The target is a DUF1292 domain-containing protein from Metamycoplasma hyosynoviae.

Target sequence: MEEQEKINIYTEDRKIIIGNNEHKAEFYVMFSIIEANVEYLTVTNGKNLFLVLKDDEKASEYVVVENEDENLVFEDLITEFLENNDVKVIDDPNTQLLTIFKSQQVEE

Starting nanobody, numbered sequentially along the chain rather than by an antibody scheme: QVQLQESGGGLVQAGGSLRLSCVASGRTIEDDFMVWFRQAPGKERKFVAAIYDETKFYAESVKGRFTISRDNAKNTVHLQMNSLKPEDTAVYYCHSNDVFSGEEYWGKGTQVTVSS

In silico complex, binder last:
Amino acid sequence: MEEQEKINIYTEDRKIIIGNNEHKAEFYVMFSIIEANVEYLTVTNGKNLFLVLKDDEKASEYVVVENEDENLVFEDLITEFLENNDVKVIDDPNTQLLTIFKSQQVEE
Amino acid sequence: QVQLQESGGGLVQAGGSLRLSCVASGRTIEDDFMVWFRQAPGKERKFVAAIYDETKFYAESVKGRFTISRDNAKNTVHLQMNSLKPEDTAVYYCHSNDVFSGEEYWGKGTQVTVSS
């Protein structure tokens, strides 16, 4: 049985430029999905920001997913991704990023 | 001590416009991820719009009607709300995220009421 390698999201090839990259914090794509010809990007700063962005036809503007059903789907997908890859907070290898993500969600 | 103070809310008829402002003190918000949230009675707080540097983010329901902007000289973020609908009725909250430290700050909110 072959073990799956864990994805390190804090790499240059996953970095997404938001604003002026040379003067601003870095953001990373966790994963992307194309559904019905719409690209969805899941993005984090590795600390406390998590964004699900839709395809944007205008430069420097994004649409953030707000639909309740879509958010529940992406919540599950992000949870699975962060857990399966044991993703840490970018500047704190002792803290799982999933812990921060879960603390921001409304629970029953 | 960091404070965010929202203003510009009020009562407006459907189709009207309002301009919200969020003035920050105690820190410079030029490099923060600045967000507007709204919360209708009995509902969860929901994302409306955000700005980080020159990049803008909008909820699908407000894109084309709302415009977020920042005035760094006044340490202020604005939300221009046009073509208002009764569904936009909510308390609007300003939120600041220090993307380097992860610290977050919240305003007390401003009420927006859109009558039909």
């Amino acid at each position: 049985m072959e073990e799956q390698e864990k994805i390190n999201i804090y790499t240059e090839d996953r970095k997404i430029i938001i604003g002026n990259n040379e003067h601003k914090a870095e953001f990373y794509v966790m994963f992307s999905i194309i559904e019905a010809n719409v690209e969805y990007l899941t993005v984090t700063n590795g600390k406390n920001l998590f964004l699900v962005l839709k395809d944007d036809e205008k430069a420097s503007e994004y649409v953030v997913v707000e639909n309740e059903d879509e958010n529940l789907v992406f919540e599950d997908l992000i949870t699975e991704f962060l857990e399966n890859n044991d993703v840490k907070v970018i500047d704190d290898p002792n803290t799982q990023l999933l812990t921060i993500f879960k603390s921001q969600q409304v629970e029953e | 001590q960091v404070q965010l103070q929202e203003s510009g809310g009020g009562l407006v008829q459907a189709g009207g416009s309002l301009r919200l402002s969020c003035v920050a003190s105690g820190r410079t918000i030029e490099d923060d991820f600045m967000v507007w949230f709204r919360q209708a009675p009995g509902k969860e707080r929901k994302f409306v719009a955000a700005i980080y540097d020159e990049t803008k983010f909008y909820a699908e329901s407000v894109k084309g009607r709302f415009t977020i902007s920042r005035d760094n000289a006044k340490n202020t973020v604005h939300l221009q709300m046009n073509s208002l609908k009764p569904e936009d009725t909510a308390v609007y909250y300003c939120h600041s995220n220090d993307v380097f430290s992860g610290e977050e700050y919240w305003g007390k909110g401003t009420q927006v009421t859109v009558s039909s």

All structures and binding outcomes here are computed, and none has been tested by experiment.

The first variant combines N97L and E104Q in the binder's CDR3. N97 and E104 both hydrogen-bond to target N48, and N97 also rests against target L49. By the model's reckoning, the variant is a stronger binder than the starting design and becomes the incumbent. L97 keeps the L49 contact, Q104 has no steady partner, and the binder's V99 backbone now bonds to N48. Leucine may suit its nonpolar neighbour, or shedding a negative charge may help against this acidic target.

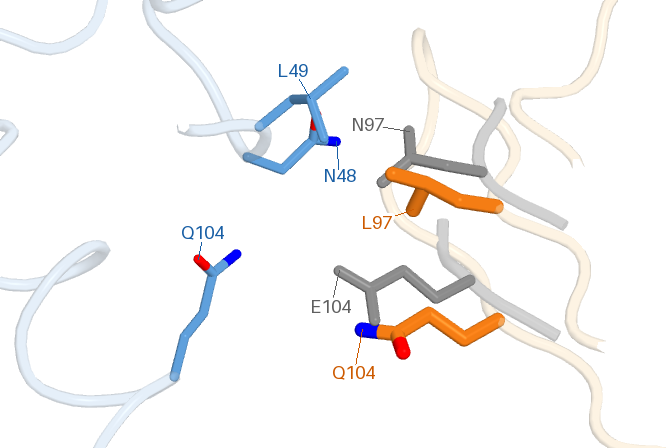
N97L and E104Q near target N48 and L49, with old side chains in gray, new ones in orange and target residues in blue. In every panel, a dashed line is a polar contact in that particular model; the description keeps to bonds found in a majority of the models.

Y52S and F57Y alter CDR2. Y52 lies against target I18, A25 and F27, while F57 sits among target I18, L51, L53, Y62 and V64. The variant shows greatly reduced predicted binding, with no reliable placement on the target. Serine gives up a ring's worth of packing, and tyrosine brings a hydroxyl to a hydrophobic patch, so either could be responsible.

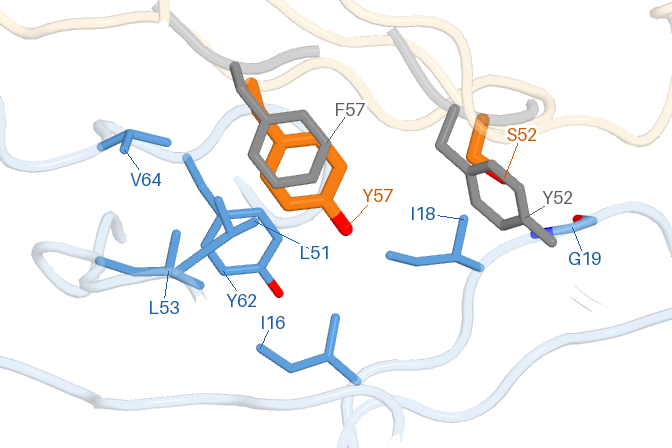
F57Y and Y52S with target I18, G19, L51, L53, Y62 and V64.

F33Q in CDR1 comes with L97E in CDR3. Both old residues touch target L49, and F33 also reaches target L51. Following these edits, the binder is expected to bind far more weakly. The model cannot settle on a complex, plausibly because an amide and a carboxylate are poor companions for exposed leucines.

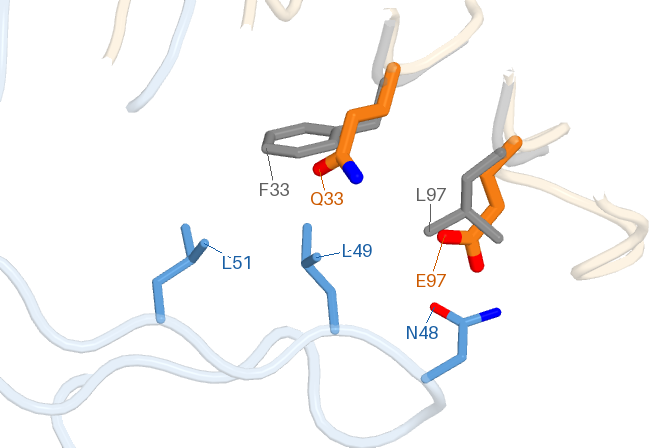
F33Q and L97E, laid onto the earlier design's pose, with target N48, L49 and L51.

F33W enlarges the ring over target L49 and L51, while F57V shortens the side chain lying among target I18, L51, L53, Y62 and V64. The modelled complex forms far less readily, and its arrangement is uncertain. Both replacements are hydrophobic, which suggests that size and shape matter too.

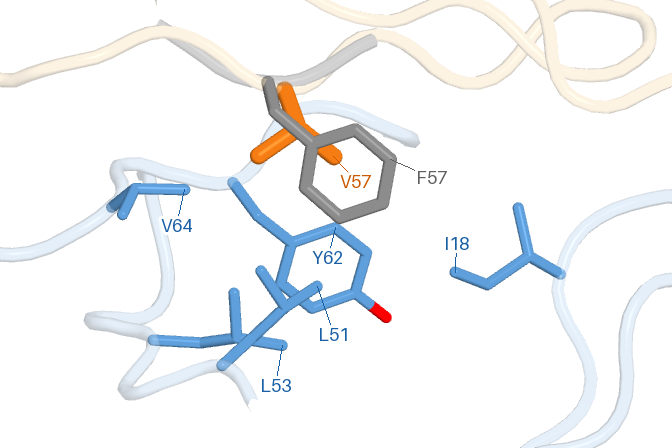
F57V with target I18, L51, L53, Y62 and V64.

L97N restores the original asparagine, and V99F changes a nearby CDR3 residue. In the incumbent, L97 touches target L49 and the V99 backbone bonds to target N48. For predicted binding, the pair is beneficial, and both edits are carried forward. N97 regains its hydrogen bond to N48, and F99 spreads across target A25, E26, F27, N45 and L49. The binder's F33 shifts from target L51 toward I18 and F27. The new ring probably covers surface that valine cannot reach, though its effect is not separated from the reversal at 97.

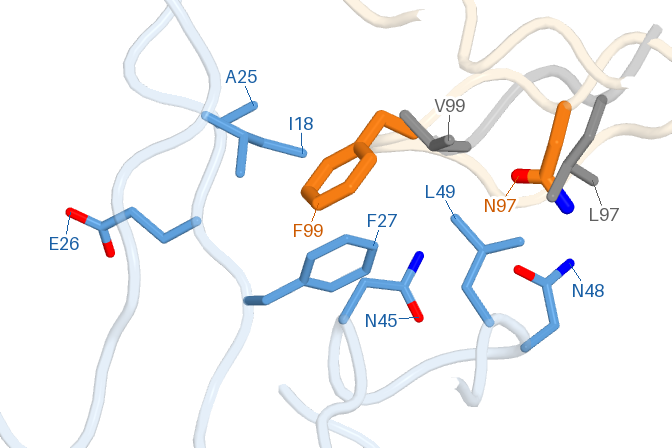
V99F and L97N with target A25, E26, F27, N45, N48 and L49.

Y52W and F99P change two aromatic residues. Y52 meets target I18, G19 and A25, and F99 covers the patch around target F27 and L49. The model rates this variant a much weaker binder than the incumbent and finds no dependable binding mode. Tryptophan may crowd its site, while proline removes the aromatic surface and constrains the CDR3 backbone.

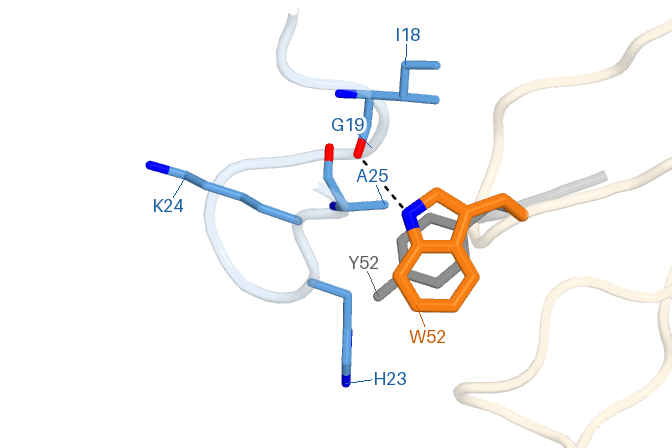
Y52W with target I18, G19, H23, K24 and A25.

D53S and F99D together move an aspartate from CDR2 to CDR3. D53 touches target G19 and bonds to the backbone of target N20, while F99 lies over target A25, F27 and L49. The variant shows sharply reduced binding in the prediction. S53 hydrogen-bonds to target N20 and H23, but D99 makes only a backbone bond to target K47. The new polar contacts apparently cannot replace the ring's packing.

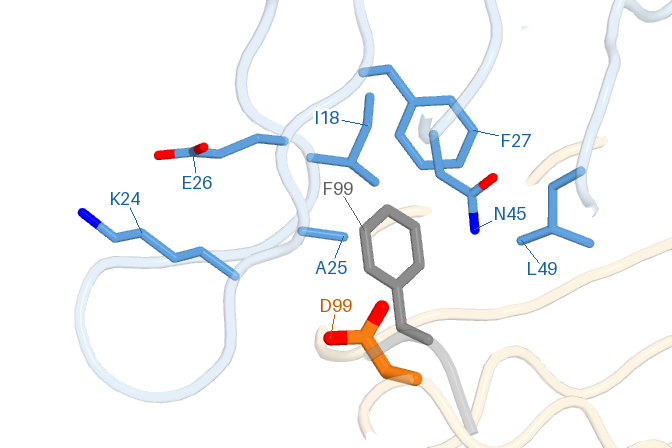
F99D with target A25, E26, F27, N45 and L49.

Next come F57E and N97V. F57 occupies the hydrophobic patch around target L51 and L53, now touching F27 as well, and N97 bonds to target N48 beside L49. With these edits, the binder is predicted to bind much more weakly, and no trustworthy complex emerges. Burying a carboxylate among nonpolar residues is the likelier cost, since a nonpolar residue at 97 has already appeared in an improved variant.

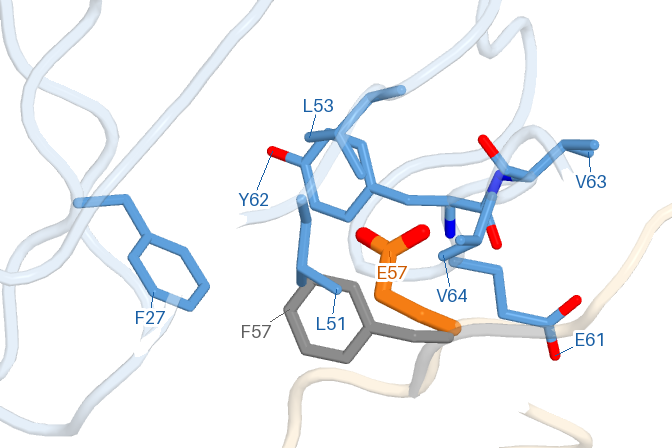
F57E, laid onto the earlier design's pose, with target F27, L51, L53, Y62 and V64.

Y52F removes the hydroxyl from the ring next to target I18, G19 and A25. It is paired with S101Y, at a CDR3 position that only grazes target K47. The computed complex forms much less readily. F52 keeps the old contacts and adds target H23 and K24, Y101 finds no lasting partner, and the binder's F33 loses target I18. These modest changes do not explain so large a drop.

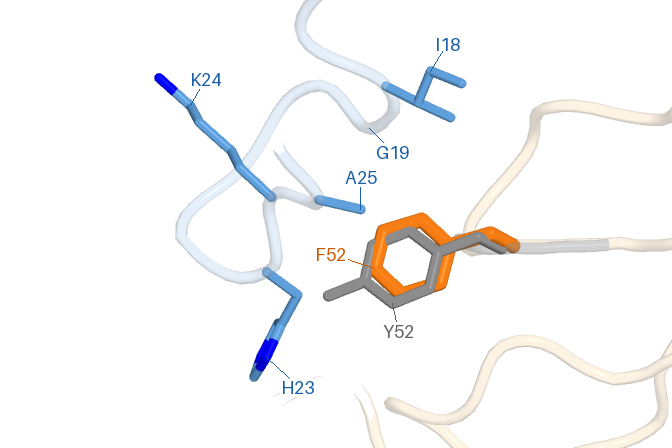
Y52F with target I18, G19, H23, K24 and A25.

F33E replaces the ring against target I18, F27 and L49, and D53Q replaces the aspartate bonded to the target's N20 backbone. The pair is predicted to be very harmful to binding, leaving the binder without a well-defined position. A charge in that nonpolar setting is probably costly, and the longer glutamine may fit poorly against the target loop.

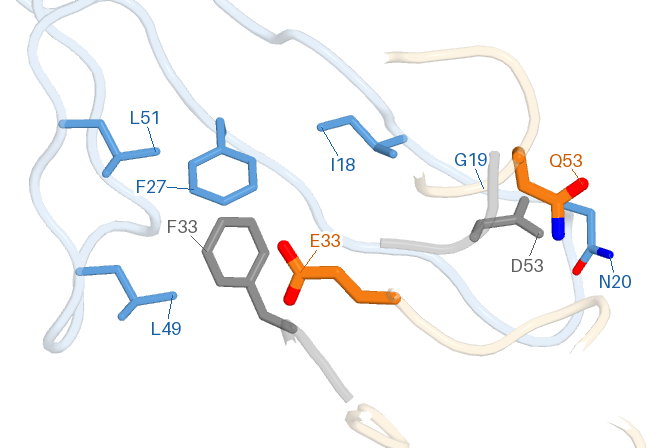
D53Q and F33E with target I18, G19, N20, F27 and L49.

D53T and K56E both fall in CDR2. D53 contacts target G19 and N20, while K56 pairs backbone to backbone with target S60 and Y62. By the model's estimate, the variant is a far weaker binder, with no convincing docked structure. Glutamate could in principle keep the backbone bonds, so the cause may be repulsion near target E61, or the loss of the aspartate's fit at 53.

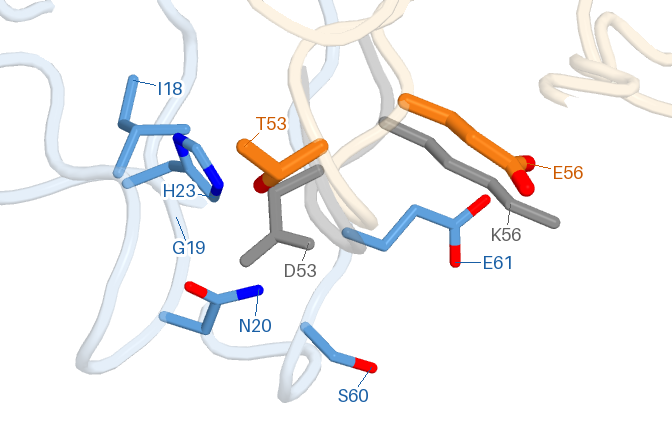
D53T and K56E with target G19, N20, H23, S60 and E61.

A59I enlarges a CDR2 residue touching target E66, and N97H replaces the asparagine that bonds to target N48 and touches L49. The variant shows improved predicted binding and becomes the incumbent. I59 still meets E66, while H97 keeps both interactions and also packs against N48. Histidine seems to suit this border between polar and nonpolar surface, offering a hydrogen bond and a flat face, but the larger I59 may contribute too.

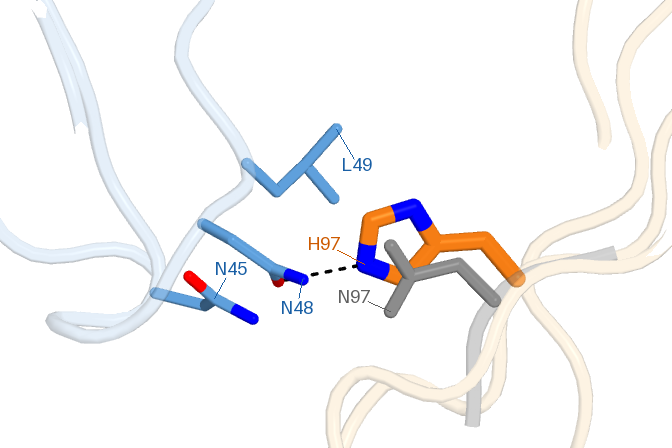
N97H with target N45, N48 and L49.

F57H changes the ring among target I18, F27, L51, L53, Y62 and V64. G102Y adds a side chain to a CDR3 glycine whose backbone bonds to target N48. After these edits, the binder is expected to bind far more weakly, and the model cannot place it with confidence. Histidine may be too polar for this patch, and tyrosine may disturb a loop shape that glycine allows.

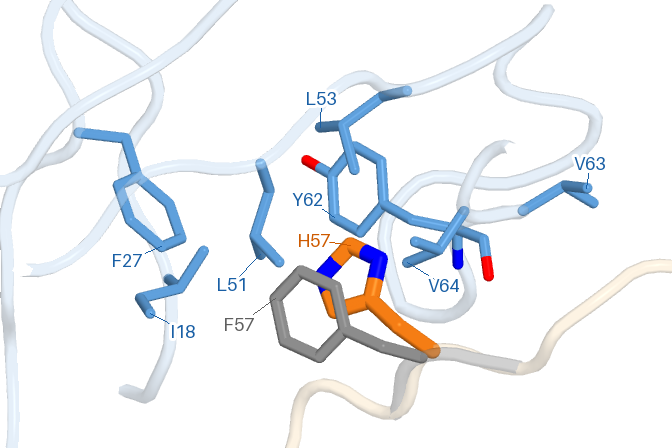
F57H, laid onto the earlier design's pose, with target I18, F27, L51, L53, Y62 and V64.

T55K replaces a CDR2 threonine that touches target I18 and Y62 and bonds to the target's G19 backbone. F99V replaces the ring around target F27 and L49, at a residue now also bonded through its backbone to target N45. The modelled complex forms far less readily and has no settled geometry. Earlier designs dock with valine at 99, which casts suspicion on fitting a long lysine into threonine's place, though both edits may cost something.

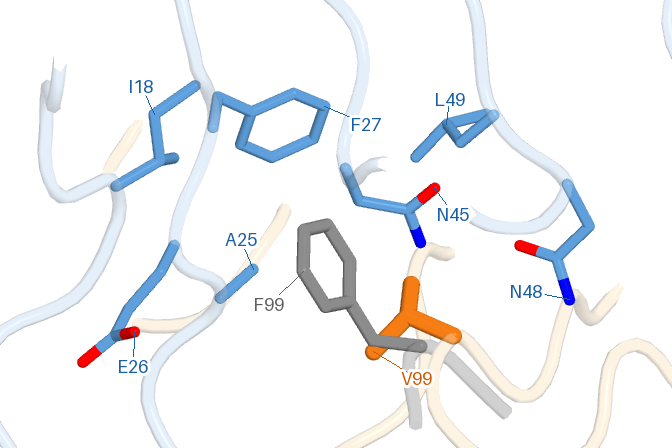
F99V with target A25, E26, F27, N45 and L49.

Y52F and F57V are now tried together. Y52 lies along target I18, G19, H23 and A25 and bonds to the H23 backbone, while F57 fills the patch around target L51 and L53. The combination is very harmful to predicted binding and yields no credible complex. Losing the hydroxyl probably removes that hydrogen bond, and valine likely leaves the patch underfilled.

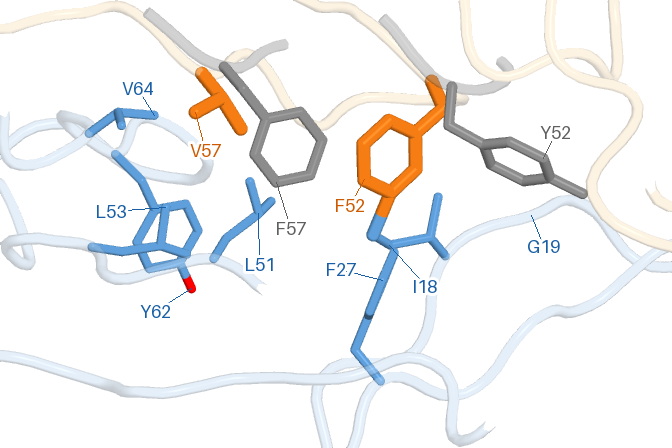
Y52F and F57V with target I18, G19, F27, L51, L53, Y62 and V64.

F57Y and F99L are conservative edits to two rings that both touch target F27, with F57 also reaching target L51 and Y62, and F99 target A25 and N45. The model judges the variant a much weaker binder than the incumbent. Y57 keeps most of its neighbours but loses F27, and L99 retains only target F27 and L49. A new salt bridge between binder K63 and target D56 apparently cannot offset the thinner packing.

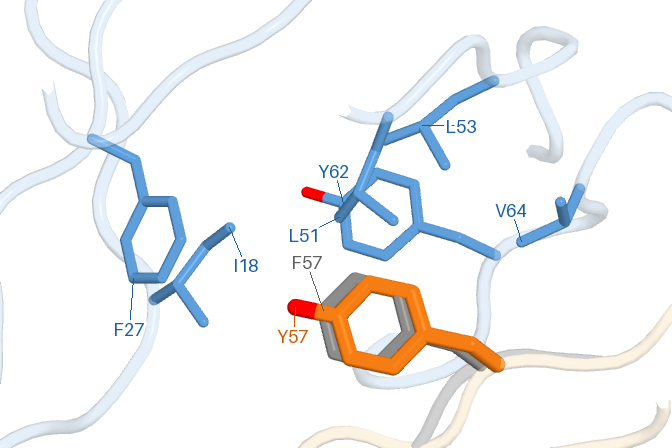
F57Y with target I18, F27, L51, L53, Y62 and V64.

F99V returns alongside F100Y in CDR3. F99 spans target A25, E26, F27, N45 and L49, and F100 rests on A25. The variant shows greatly reduced computed binding. V99 reaches only L49, Y100 merely brushes target K47, and the binder's F33, F47 and Y52 lose contacts too. Weaker CDR3 packing seems to loosen the wider interface.

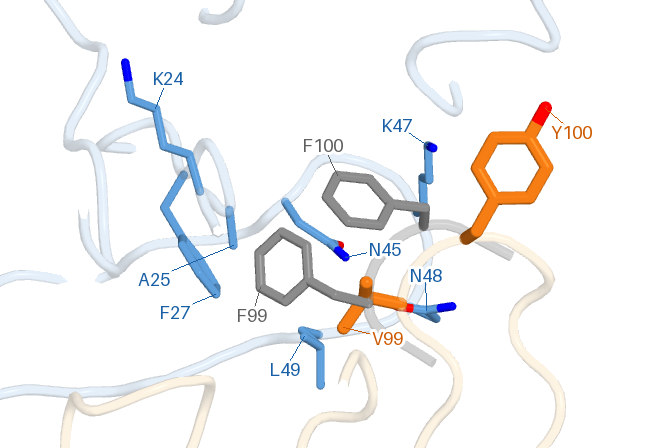
F99V and F100Y with target A25, F27, N45, K47 and L49.

Y52H replaces the tyrosine beside target I18, H23 and A25, and F57L replaces the ring among target F27, L51, L53, Y62 and V64. Following these edits, the binder is predicted to bind much more weakly, with no clear way of docking. Both side chains are smaller, and probably cover less of the target than the originals.

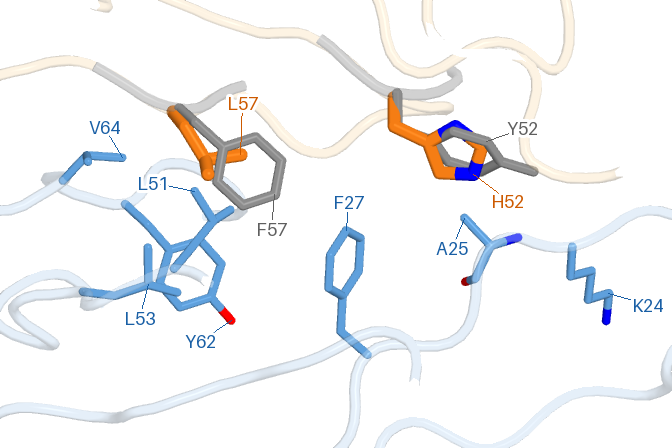
F57L and Y52H with target A25, F27, L51, L53, Y62 and V64.

The best design overall carries A59I, N97H, V99F and E104Q. It is predicted to bind far better than the starting nanobody, with a confidently modelled interface.

Final sequence: QVQLQESGGGLVQAGGSLRLSCVASGRTIEDDFMVWFRQAPGKERKFVAAIYDETKFYIESVKGRFTISRDNAKNTVHLQMNSLKPEDTAVYYCHSHDFFSGEQYWGKGTQVTVSS

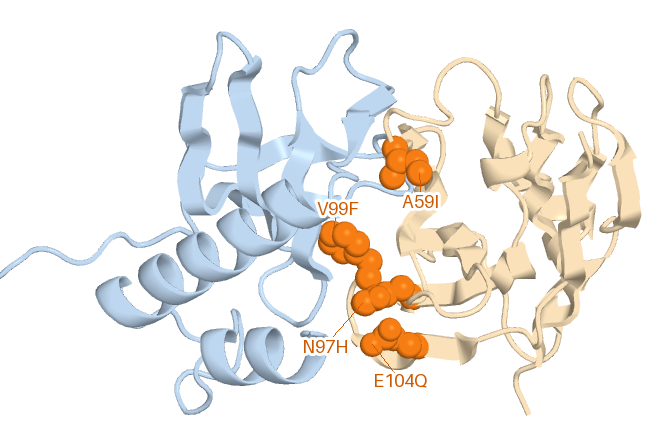
The final complex, with the target in pale blue, the binder in pale orange and side chains that differ from the start as orange spheres.

The predictions favor aromatic cover for the target's hydrophobic strands: binder F57 against I18, F27, L51, L53, Y62 and V64, binder F33 against I18, F27 and L49, and binder F99 across A25, F27 and L49. Binder position 52 does best as tyrosine, which both packs and bonds to the target's H23 backbone. Because edits always come in pairs, each individual preference is an inference.

Around this core, the predictions favor well-fitted polar contacts: binder D53 and T55 against the target loop at G19 and N20, and H97 and the G102 backbone against target N48. The binder's K56 and Y58 pair through their backbones with the target at S60, Y62 and V64, and its E60 forms a salt bridge with target K54. The favored design also has isoleucine at 59 and neutral glutamine at 104. The changes to avoid are charged or polar groups on the hydrophobic patches, smaller replacements for the central rings, and even close aromatic substitutes at binder positions 33, 52 and 57.